# A nanobody against a Streptomyces peptidase

The target was a peptidase from an unclassified Streptomyces, and the sequence used may represent only one domain of the protein. The binding site combined several strands with the loops around them.

Target sequence: MTVKRYPVAPGVRLNVRSGPGTRYGIVKVLPEGVSVPVNCQTPGTWVTGTYGTTNIWDNIGNGEYVSDAYVKTGSDGYVTVRCA

Starting nanobody, 126 residues: DVQLVESGGGLVQAGGSLRLSCAASGFTFKFYNMYWGRQAPGKGREWVSGINYNGGTTAYASSVKGRFTISRDNAKNTLYLQMNNLKPEDTALYYCVKADTVDDGGFSLSGTLGYWGQGTQVTVSS

A model of the two together, with the target as the first chain:
């Protein structure tokens, strides 16, 4: 089973948080021009970004979440499993 | 390149008003929270006001609350600060500040890192 990688929107510096929302602290910042693995997705804080308004957050690693509003999945909805 | 060009500063009598503008380029303005900061002579930098990416949430330092109004025009890539009832203690170099990262719902007034412009001088005479 291969985890799909998706590009982050052009020209975007994006926070990586320890959970799916603003109540979770920032653990790092993604540089411009990267792609991220999307391991699972879960609802969290509503964000309006490059690809629309969504409450979907993408798990990109252990304890690492980004808002899907800046990740080019090609879909307005979930593209993989929900996080447990 | 990120560019922030402040304007609208000047000399004003106490009780007067000024409106500052900041023309932004080199980034997608509408996705970033923006701030005004200032530095009085011989003092450290302090932040003054902030506004989230769409203008829906604003914040102010206690020393300016009720007198200053931050706003933005995302169609013109411009940030504004309306300063009313100015006091001599408002004398400072005023900076437009871009947040380091795009908004992800986490607008906050304190602890913000960012890119600071070159500033516009505001001088309030008594």
């Amino acid at each position: 089973m291969t985890v799909k990688r998706y590009p982050v929107a052009p020209g975007v510096r994006l926070n990586v948080r320890s959970g799916p929302g603003t109540r979770y602290g920032i653990v790092k910042v993604l540089p411009e021009g990267v792609s991220v693995p999307v391991n699972c997705q879960t609802p969290g804080t509503w964000v309006t970004g490059t690809y629309g308004t969504t409450n979907i957050w993408d798990n990109i690693g252990n304890g690492e979440y980004v808002s899907d509003a800046y990740v080019k999945t090609g879909s307005d909805g979930y593209v993989t499993v929900r996080c447990a | 390149d990120v560019q922030l060009v402040e304007s609208g500063g000047g000399l004003v009598q106490a009780g007067g008003s000024l409106r500052l503008s900041c023309a932004a380029s080199g980034f997608t303005f509408k996705f970033y929270n923006m701030y005004w900061g200032r530095q009085a002579p011989g003092k450290g930098r302090e932040w003054v006001s902030g506004i989230n990416y769409n203008g829906g949430t604003t914040a102010y330092a206690s020393s300016v609350k009720g007198r200053f109004t931050i706003s933005r025009d995302n169609a013109k890539n411009t940030l504004y600060l309306q300063m009313n009832n100015l006091k001599p203690e408002d004398t400072a170099l005023y900076y437009c500040v871009k947040a380091d990262t795009v908004d992800d719902g986490g607008f906050s007034l304190s602890g913000t890192l960012g890119y600071w412009g070159q500033g516009t001088q505001v001088t309030v005479s008594s």

Residues are numbered sequentially along each chain, not by an antibody scheme. All structures were computed, and every verdict on binding rests on those predictions rather than on measurement.

The target's strands contributed Leu14, Asn15, Arg17, Val29 and Trp57, and its loops included Gly11 to Arg13, Thr22, Val47 to Thr50 and Tyr70. The starting nanobody met this surface with Phe31 in CDR1, Tyr53 in CDR2 and the CDR3 stretch from Asp100 to Asp104. Each mutant was made from the best design so far and compared with it.

## CDR1, CDR2 and the neighboring CDR3 residues

The first mutant was Lys30Arg+Tyr53Ala. Lys30 in CDR1 had no steady contact with the target, while Tyr53 lay against the target's Thr48 and hydrogen-bonded to it. This variant was predicted to perform better than the starting design, and both substitutions were carried forward. Neither Arg30 nor Ala53 made a lasting contact. The tyrosine's hold on Thr48 was apparently dispensable, but the contacts did not explain the gain, and neither substitution could be credited alone.

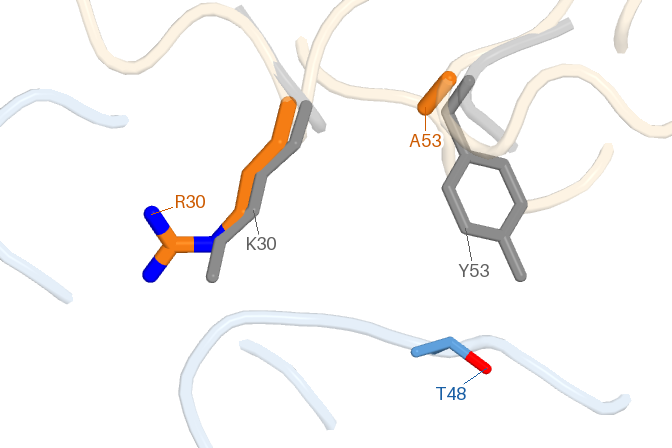
Lys30Arg+Tyr53Ala is shown with target Thr48, with old side chains in gray, new ones in orange and target residues in blue. Throughout, dashed lines are the polar contacts of just the one model drawn; some don't hold up in repeat predictions, and the text doesn't count them.

Phe31Leu+Asp103Arg changed CDR1 and CDR3 together. Phe31 had rested on the target's Gly49, Thr50 and Tyr70, and the backbone of Asp103 had hydrogen-bonded to that same tyrosine. Predicted binding worsened sharply, and the nanobody could not be placed reliably on the target. A positive charge at 103 might be unwelcome near a site bearing Arg13 and Arg17, though this mutant alone could not separate the two changes.

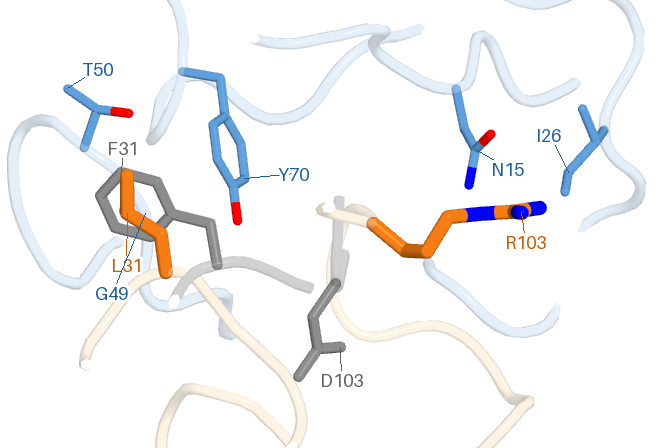
Phe31Leu+Asp103Arg is shown with target Asn15, Ile26, Gly49, Thr50 and Tyr70.

Phe31Asp+Asp103Asn altered the same two neighbors of target Tyr70, replacing the aromatic ring with an acid and the acid with a neutral amide. It was a large loss for modelled binding, again without a dependable arrangement of the complex. Burying a carboxylate where a ring had been could be costly, as could removing the charge at 103.

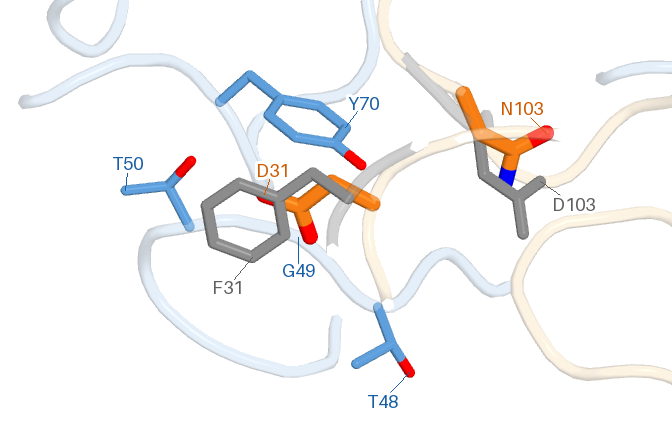
Phe31Asp+Asp103Asn is shown with target Thr48, Gly49, Thr50 and Tyr70.

Gly105Arg put a long, charged side chain on a CDR3 residue that had only grazed the target's Thr22 and Val47. The substitution strongly destabilized the predicted complex, leaving its geometry uncertain. Glycine may have allowed a backbone turn that other residues resist, or the arginine may have been too large and too positive near target Arg17.

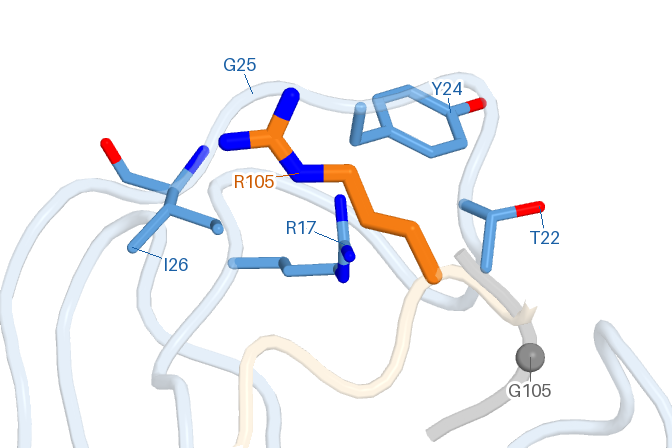
Gly105Arg, laid onto the earlier design's pose, is shown with target Arg17, Thr22, Tyr24, Gly25 and Ile26.

Phe31Leu was then tried alone, exchanging the ring that lay on target Gly49, Thr50 and Tyr70 for a branched aliphatic group. Predicted recognition of the target was far better, and this mutant became the best design so far. Leu31 kept the contacts with Gly49 and Tyr70 and gave up Thr50. A smaller, more flexible hydrophobic group probably fitted this patch more comfortably. The result also pointed to Asp103Arg as the damaging half of the earlier pair.

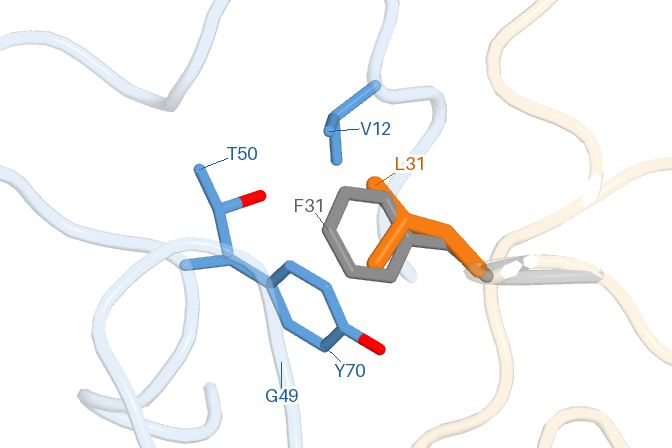
Phe31Leu is shown with target Val12, Gly49, Thr50 and Tyr70.

Leu31Val shortened the side chain that now touched target Gly49 and Tyr70. The variant was expected to associate about as readily as the best design so far, and leucine was retained. Val31 still reached Tyr70 but no longer Gly49, suggesting that nonpolar contact with the tyrosine was the more important part of this position's job.

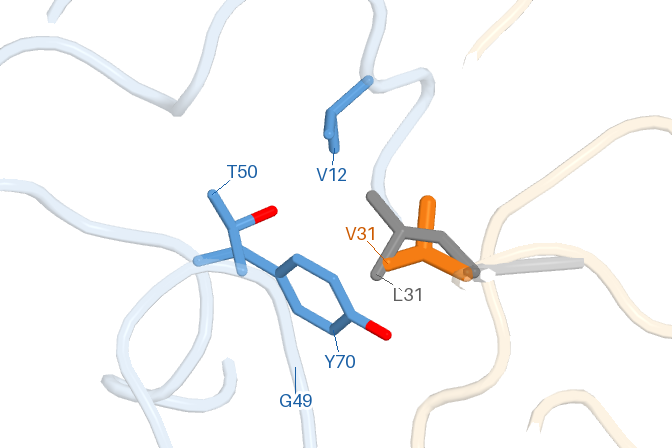
Leu31Val is shown with target Val12, Gly49, Thr50 and Tyr70.

## CDR3 along the target's strands

Val102Gln changed a residue in the middle of the CDR3 contact stretch. The binder's valine had nestled among the target's Val12, Leu14 and Tyr70, while its backbone hydrogen-bonded to the backbone of Arg13. The mutant performed far worse in the prediction, and no trustworthy binding mode emerged. A longer, polar side chain was probably ill suited to this hydrophobic recess, where its amide would find few partners.

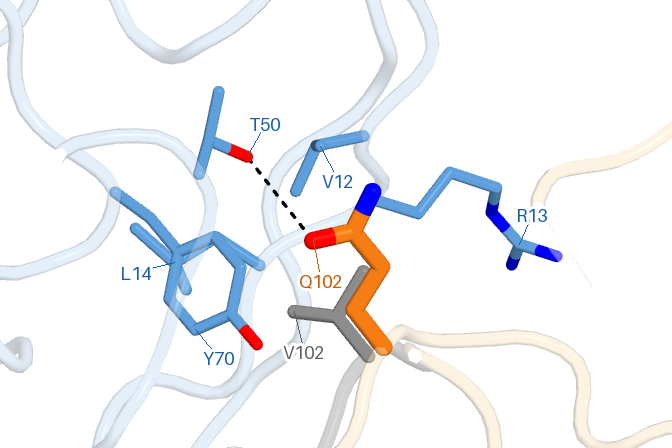
Val102Gln is shown with target Val12, Arg13, Leu14, Thr50 and Tyr70.

Val102Leu kept a hydrocarbon at the position facing target Val12, Leu14 and Tyr70, but added a carbon and moved the branch outward. Modelled binding worsened greatly, and the nanobody's placement was again unresolved. Hydrophobicity alone was evidently not enough. The recess may be too tight for leucine, and valine's branch next to the backbone may favor the extended shape that pairs with Arg13.

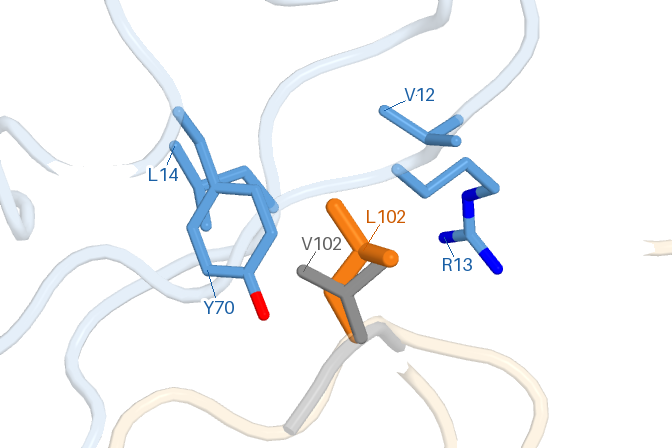
Val102Leu is shown with target Val12, Arg13, Leu14 and Tyr70.

Asp104Thr removed a carboxylate that had formed a salt bridge with the target's Arg17, at a residue that also leaned on Trp57. This was a major loss for predicted binding. Thr104 made no steady contact, and the interface rearranged: the binder's Asp103 took over the salt bridge to Arg17, and Val102 gained a backbone hydrogen bond with target Asn15. Meanwhile Leu31 left Tyr70, and both Asp100 and the CDR1 residue Tyr32 lost backbone-mediated hydrogen bonds with Arg13. Asp104 therefore seemed to hold the loop in register, a role that the neighboring acid could not fill without disturbing other contacts.

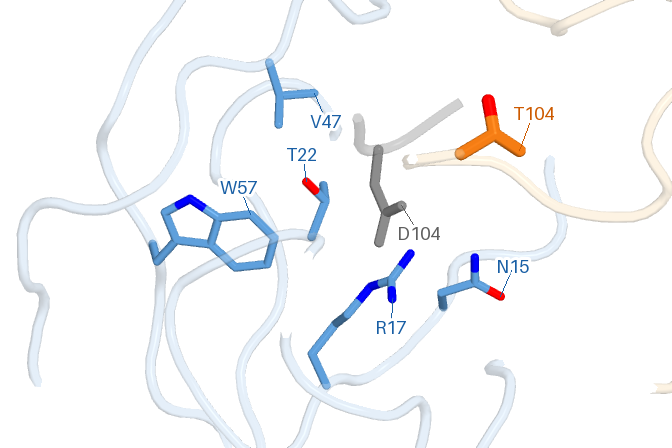
Asp104Thr is shown with target Asn15, Arg17, Thr22, Val47 and Trp57.

Thr101Arg+Gly106Ser combined two CDR3 substitutions. Thr101 had sat against the target's Arg13, Asn15 and Val29 and hydrogen-bonded to Asn15, whereas Gly106 had only brushed Arg17 and Thr22. The pair severely destabilized the computed complex, for which no reliable structure was obtained. An arginine beside target Arg13 could bring both crowding and repulsion, but a cost from the serine could not be excluded.

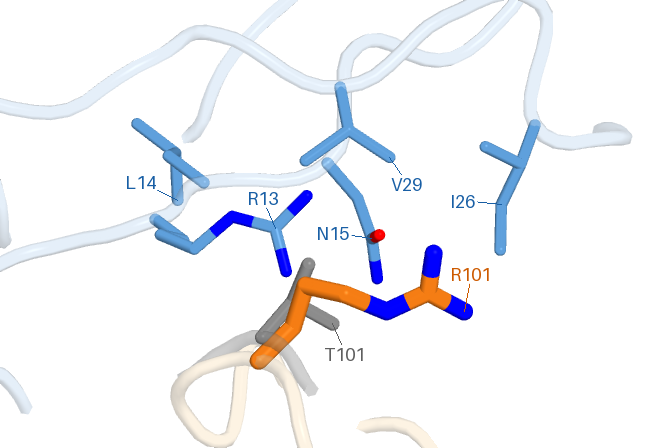
Thr101Arg is shown with target Arg13, Leu14, Asn15, Ile26 and Val29.

Val102Ala+Gly105Arg trimmed the side chain seated among target Val12, Leu14 and Tyr70 and enlarged the glycine near Thr22 and Val47. Predicted recognition was much poorer, with no settled orientation for the nanobody. Gly105Arg had already been very damaging alone, so this mutant said little about alanine, except that it offered no rescue.

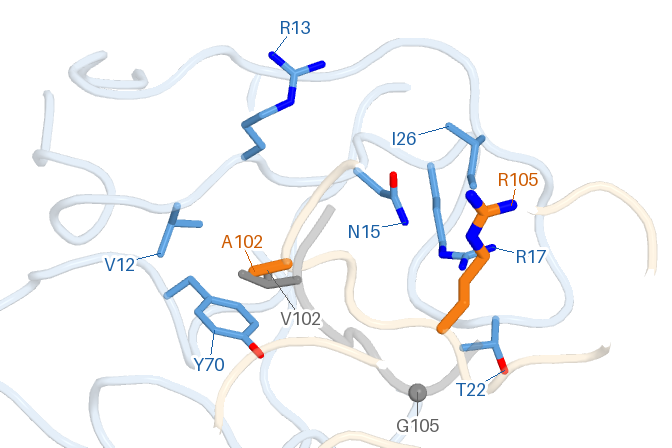
Val102Ala+Gly105Arg, laid onto the earlier design's pose, is shown with target Val12, Arg13, Asn15, Arg17, Thr22, Ile26 and Tyr70.

Gly106Trp placed a large aromatic group where the binder had made only glancing contact with target Arg17 and Thr22. The variant was expected to associate less readily than the best design so far. Trp106 did settle against Thr22, but the binder's Asp104 lost its contact with target Trp57. The new contact at the rim may have been made by nudging the loop away from a more useful one.

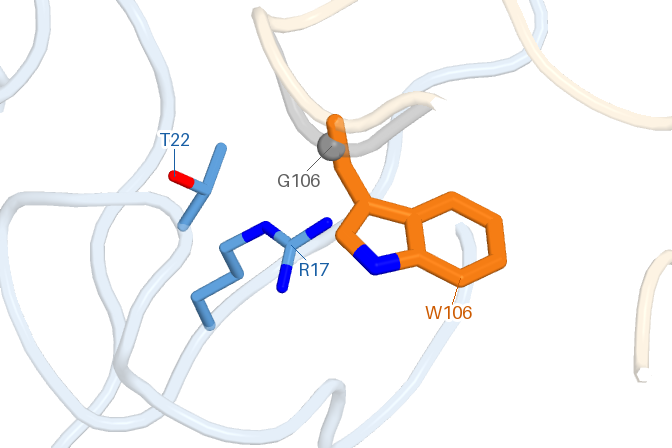
Gly106Trp is shown with target Arg17 and Thr22.

Thr101Tyr+Val102Ser changed adjacent residues, the threonine that met target Arg13, Asn15 and Val29 and the valine that met Val12, Leu14 and Tyr70. The mutant performed far worse in the model and could not be positioned with confidence. Tyrosine might have been too bulky and serine too small and polar, but their effects could not be separated.

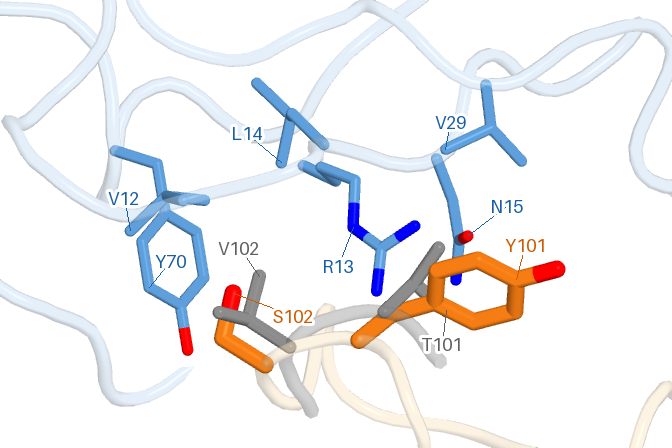
Thr101Tyr+Val102Ser is shown with target Val12, Arg13, Leu14, Asn15, Val29 and Tyr70.

## Around the target's Tyr70, Arg13 and Arg17

Asp103Trp+Gly106Ser altered the residue whose backbone bonded to target Tyr70 and the glycine that skimmed Arg17 and Thr22. Predicted binding worsened considerably. Trp103 preserved the backbone hydrogen bond, and Ser106 gained a hydrogen bond to Arg17 and contact with Thr22, yet Asp104 came away from target Trp57. The same contact had been lost with Gly106Trp, hinting that a side chain at 106 displaces the loop. The loss of the acid at 103 may also have contributed.

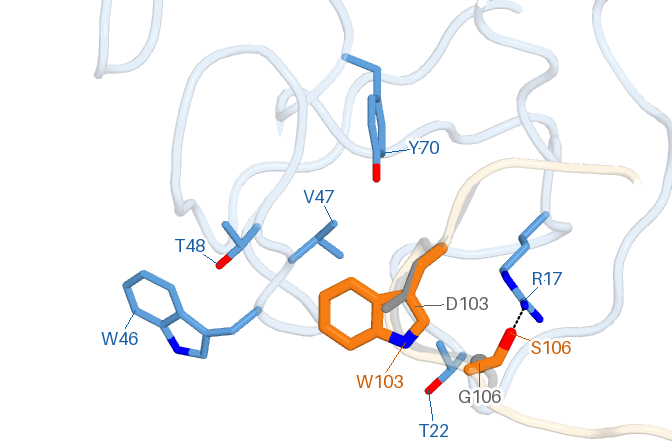
Asp103Trp+Gly106Ser is shown with target Arg17, Thr22, Trp46, Val47, Thr48 and Tyr70.

Asp100Asn+Asp103Glu made two conservative substitutions in CDR3. Asp100 had engaged target Arg13 through both a salt bridge and its own backbone, and Asp103 had bonded through its backbone to Tyr70. Together they were a large loss for computed binding. Both backbone hydrogen bonds survived, but neutral Asn100 could not form the salt bridge, and the binder's Tyr32 lost its bond to the Arg13 backbone. A weakened grip on Arg13 was a plausible cause, although the longer Glu103 was not tested alone.

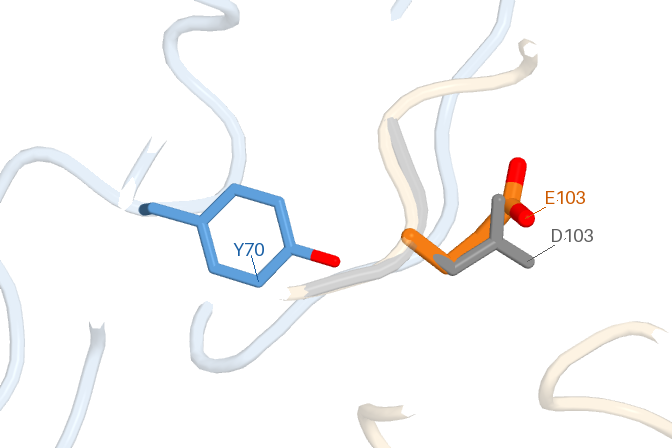
Asp103Glu is shown with target Tyr70.

Leu31Ser put a small polar residue at the CDR1 position touching target Gly49 and Tyr70. The substitution destabilized the predicted complex. Ser31 was left with only marginal contact to Tyr70. Taken with the phenylalanine, leucine and valine results, this suggested that the position needed enough nonpolar bulk to reach the tyrosine, but was better off without an aromatic ring.

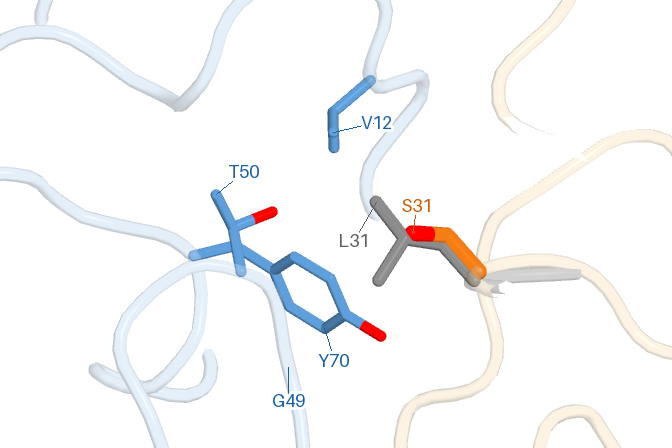
Leu31Ser is shown with target Val12, Gly49, Thr50 and Tyr70.

Thr101Pro replaced the threonine that lay against target Arg13, Asn15 and Val29 and hydrogen-bonded to Asn15. Modelled recognition was far poorer, and the prediction gave no convincing complex. Proline lacks the hydroxyl and restricts the backbone, which could have upset both the bond to Asn15 and the pairing of neighboring Val102 with Arg13.

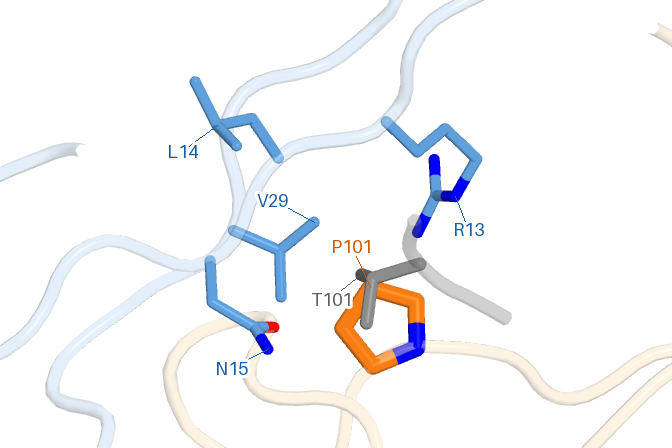
Thr101Pro, laid onto the earlier design's pose, is shown with target Arg13, Leu14, Asn15 and Val29.

Tyr32Thr+Asp103Leu changed the CDR1 tyrosine that hydrogen-bonded to the backbone of target Gly11 and Arg13, along with the aspartate whose backbone bonded to Tyr70. The variant was expected to associate much less readily than the best design so far, and its position on the target was uncertain. Threonine was probably too short to bridge the same gap, but leucine at 103 could equally have been responsible.

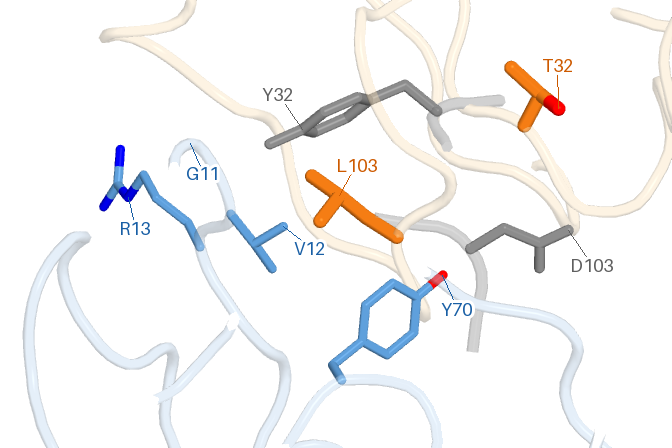
Tyr32Thr+Asp103Leu is shown with target Gly11, Val12, Arg13 and Tyr70.

## The resulting interface

The best design overall was Lys30Arg+Phe31Leu+Tyr53Ala, with CDR3 unchanged. It was predicted to bind far better than the starting nanobody, although its modelled interface was only moderately confident.

Final sequence: DVQLVESGGGLVQAGGSLRLSCAASGFTFRLYNMYWGRQAPGKGREWVSGINANGGTTAYASSVKGRFTISRDNAKNTLYLQMNNLKPEDTALYYCVKADTVDDGGFSLSGTLGYWGQGTQVTVSS

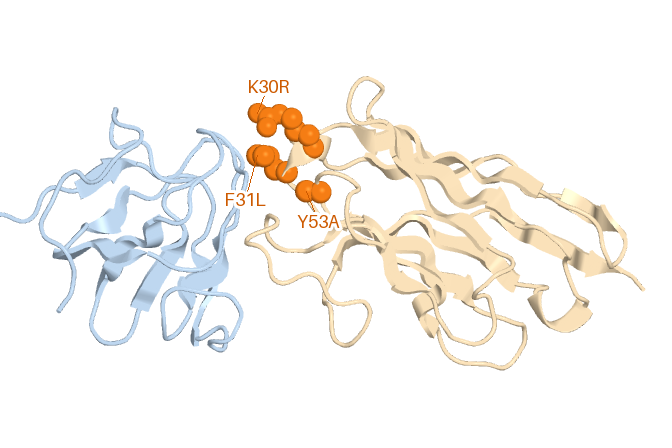
The whole final complex is shown with the target in pale blue, the binder in pale orange and the side chains that differ from the start as orange spheres.

The predictions favored a binder whose CDR3 carried the interface with short, closely fitted side chains. That meant an acid at 100 for target Arg13, threonine at 101 for Asn15, valine at 102 for the recess of Val12, Leu14 and Tyr70, and aspartate at 104 for Arg17 and Trp57. The single substitutions at 101, 102 and 104 supported this most directly. Keeping Asp100, Asp103 and Tyr32 looked prudent, but each was changed only in combination.

In CDR1, the predictions favored a medium-sized aliphatic residue at 31, leucine or valine, against target Tyr70, and the CDR2 contact with Thr48 appeared unnecessary. They argued against arginine in the CDR3 contact stretch, proline at 101, a longer side chain at 102, and bulk in place of the glycines at 105 and 106, where even a new contact with the target did not bring a predicted gain.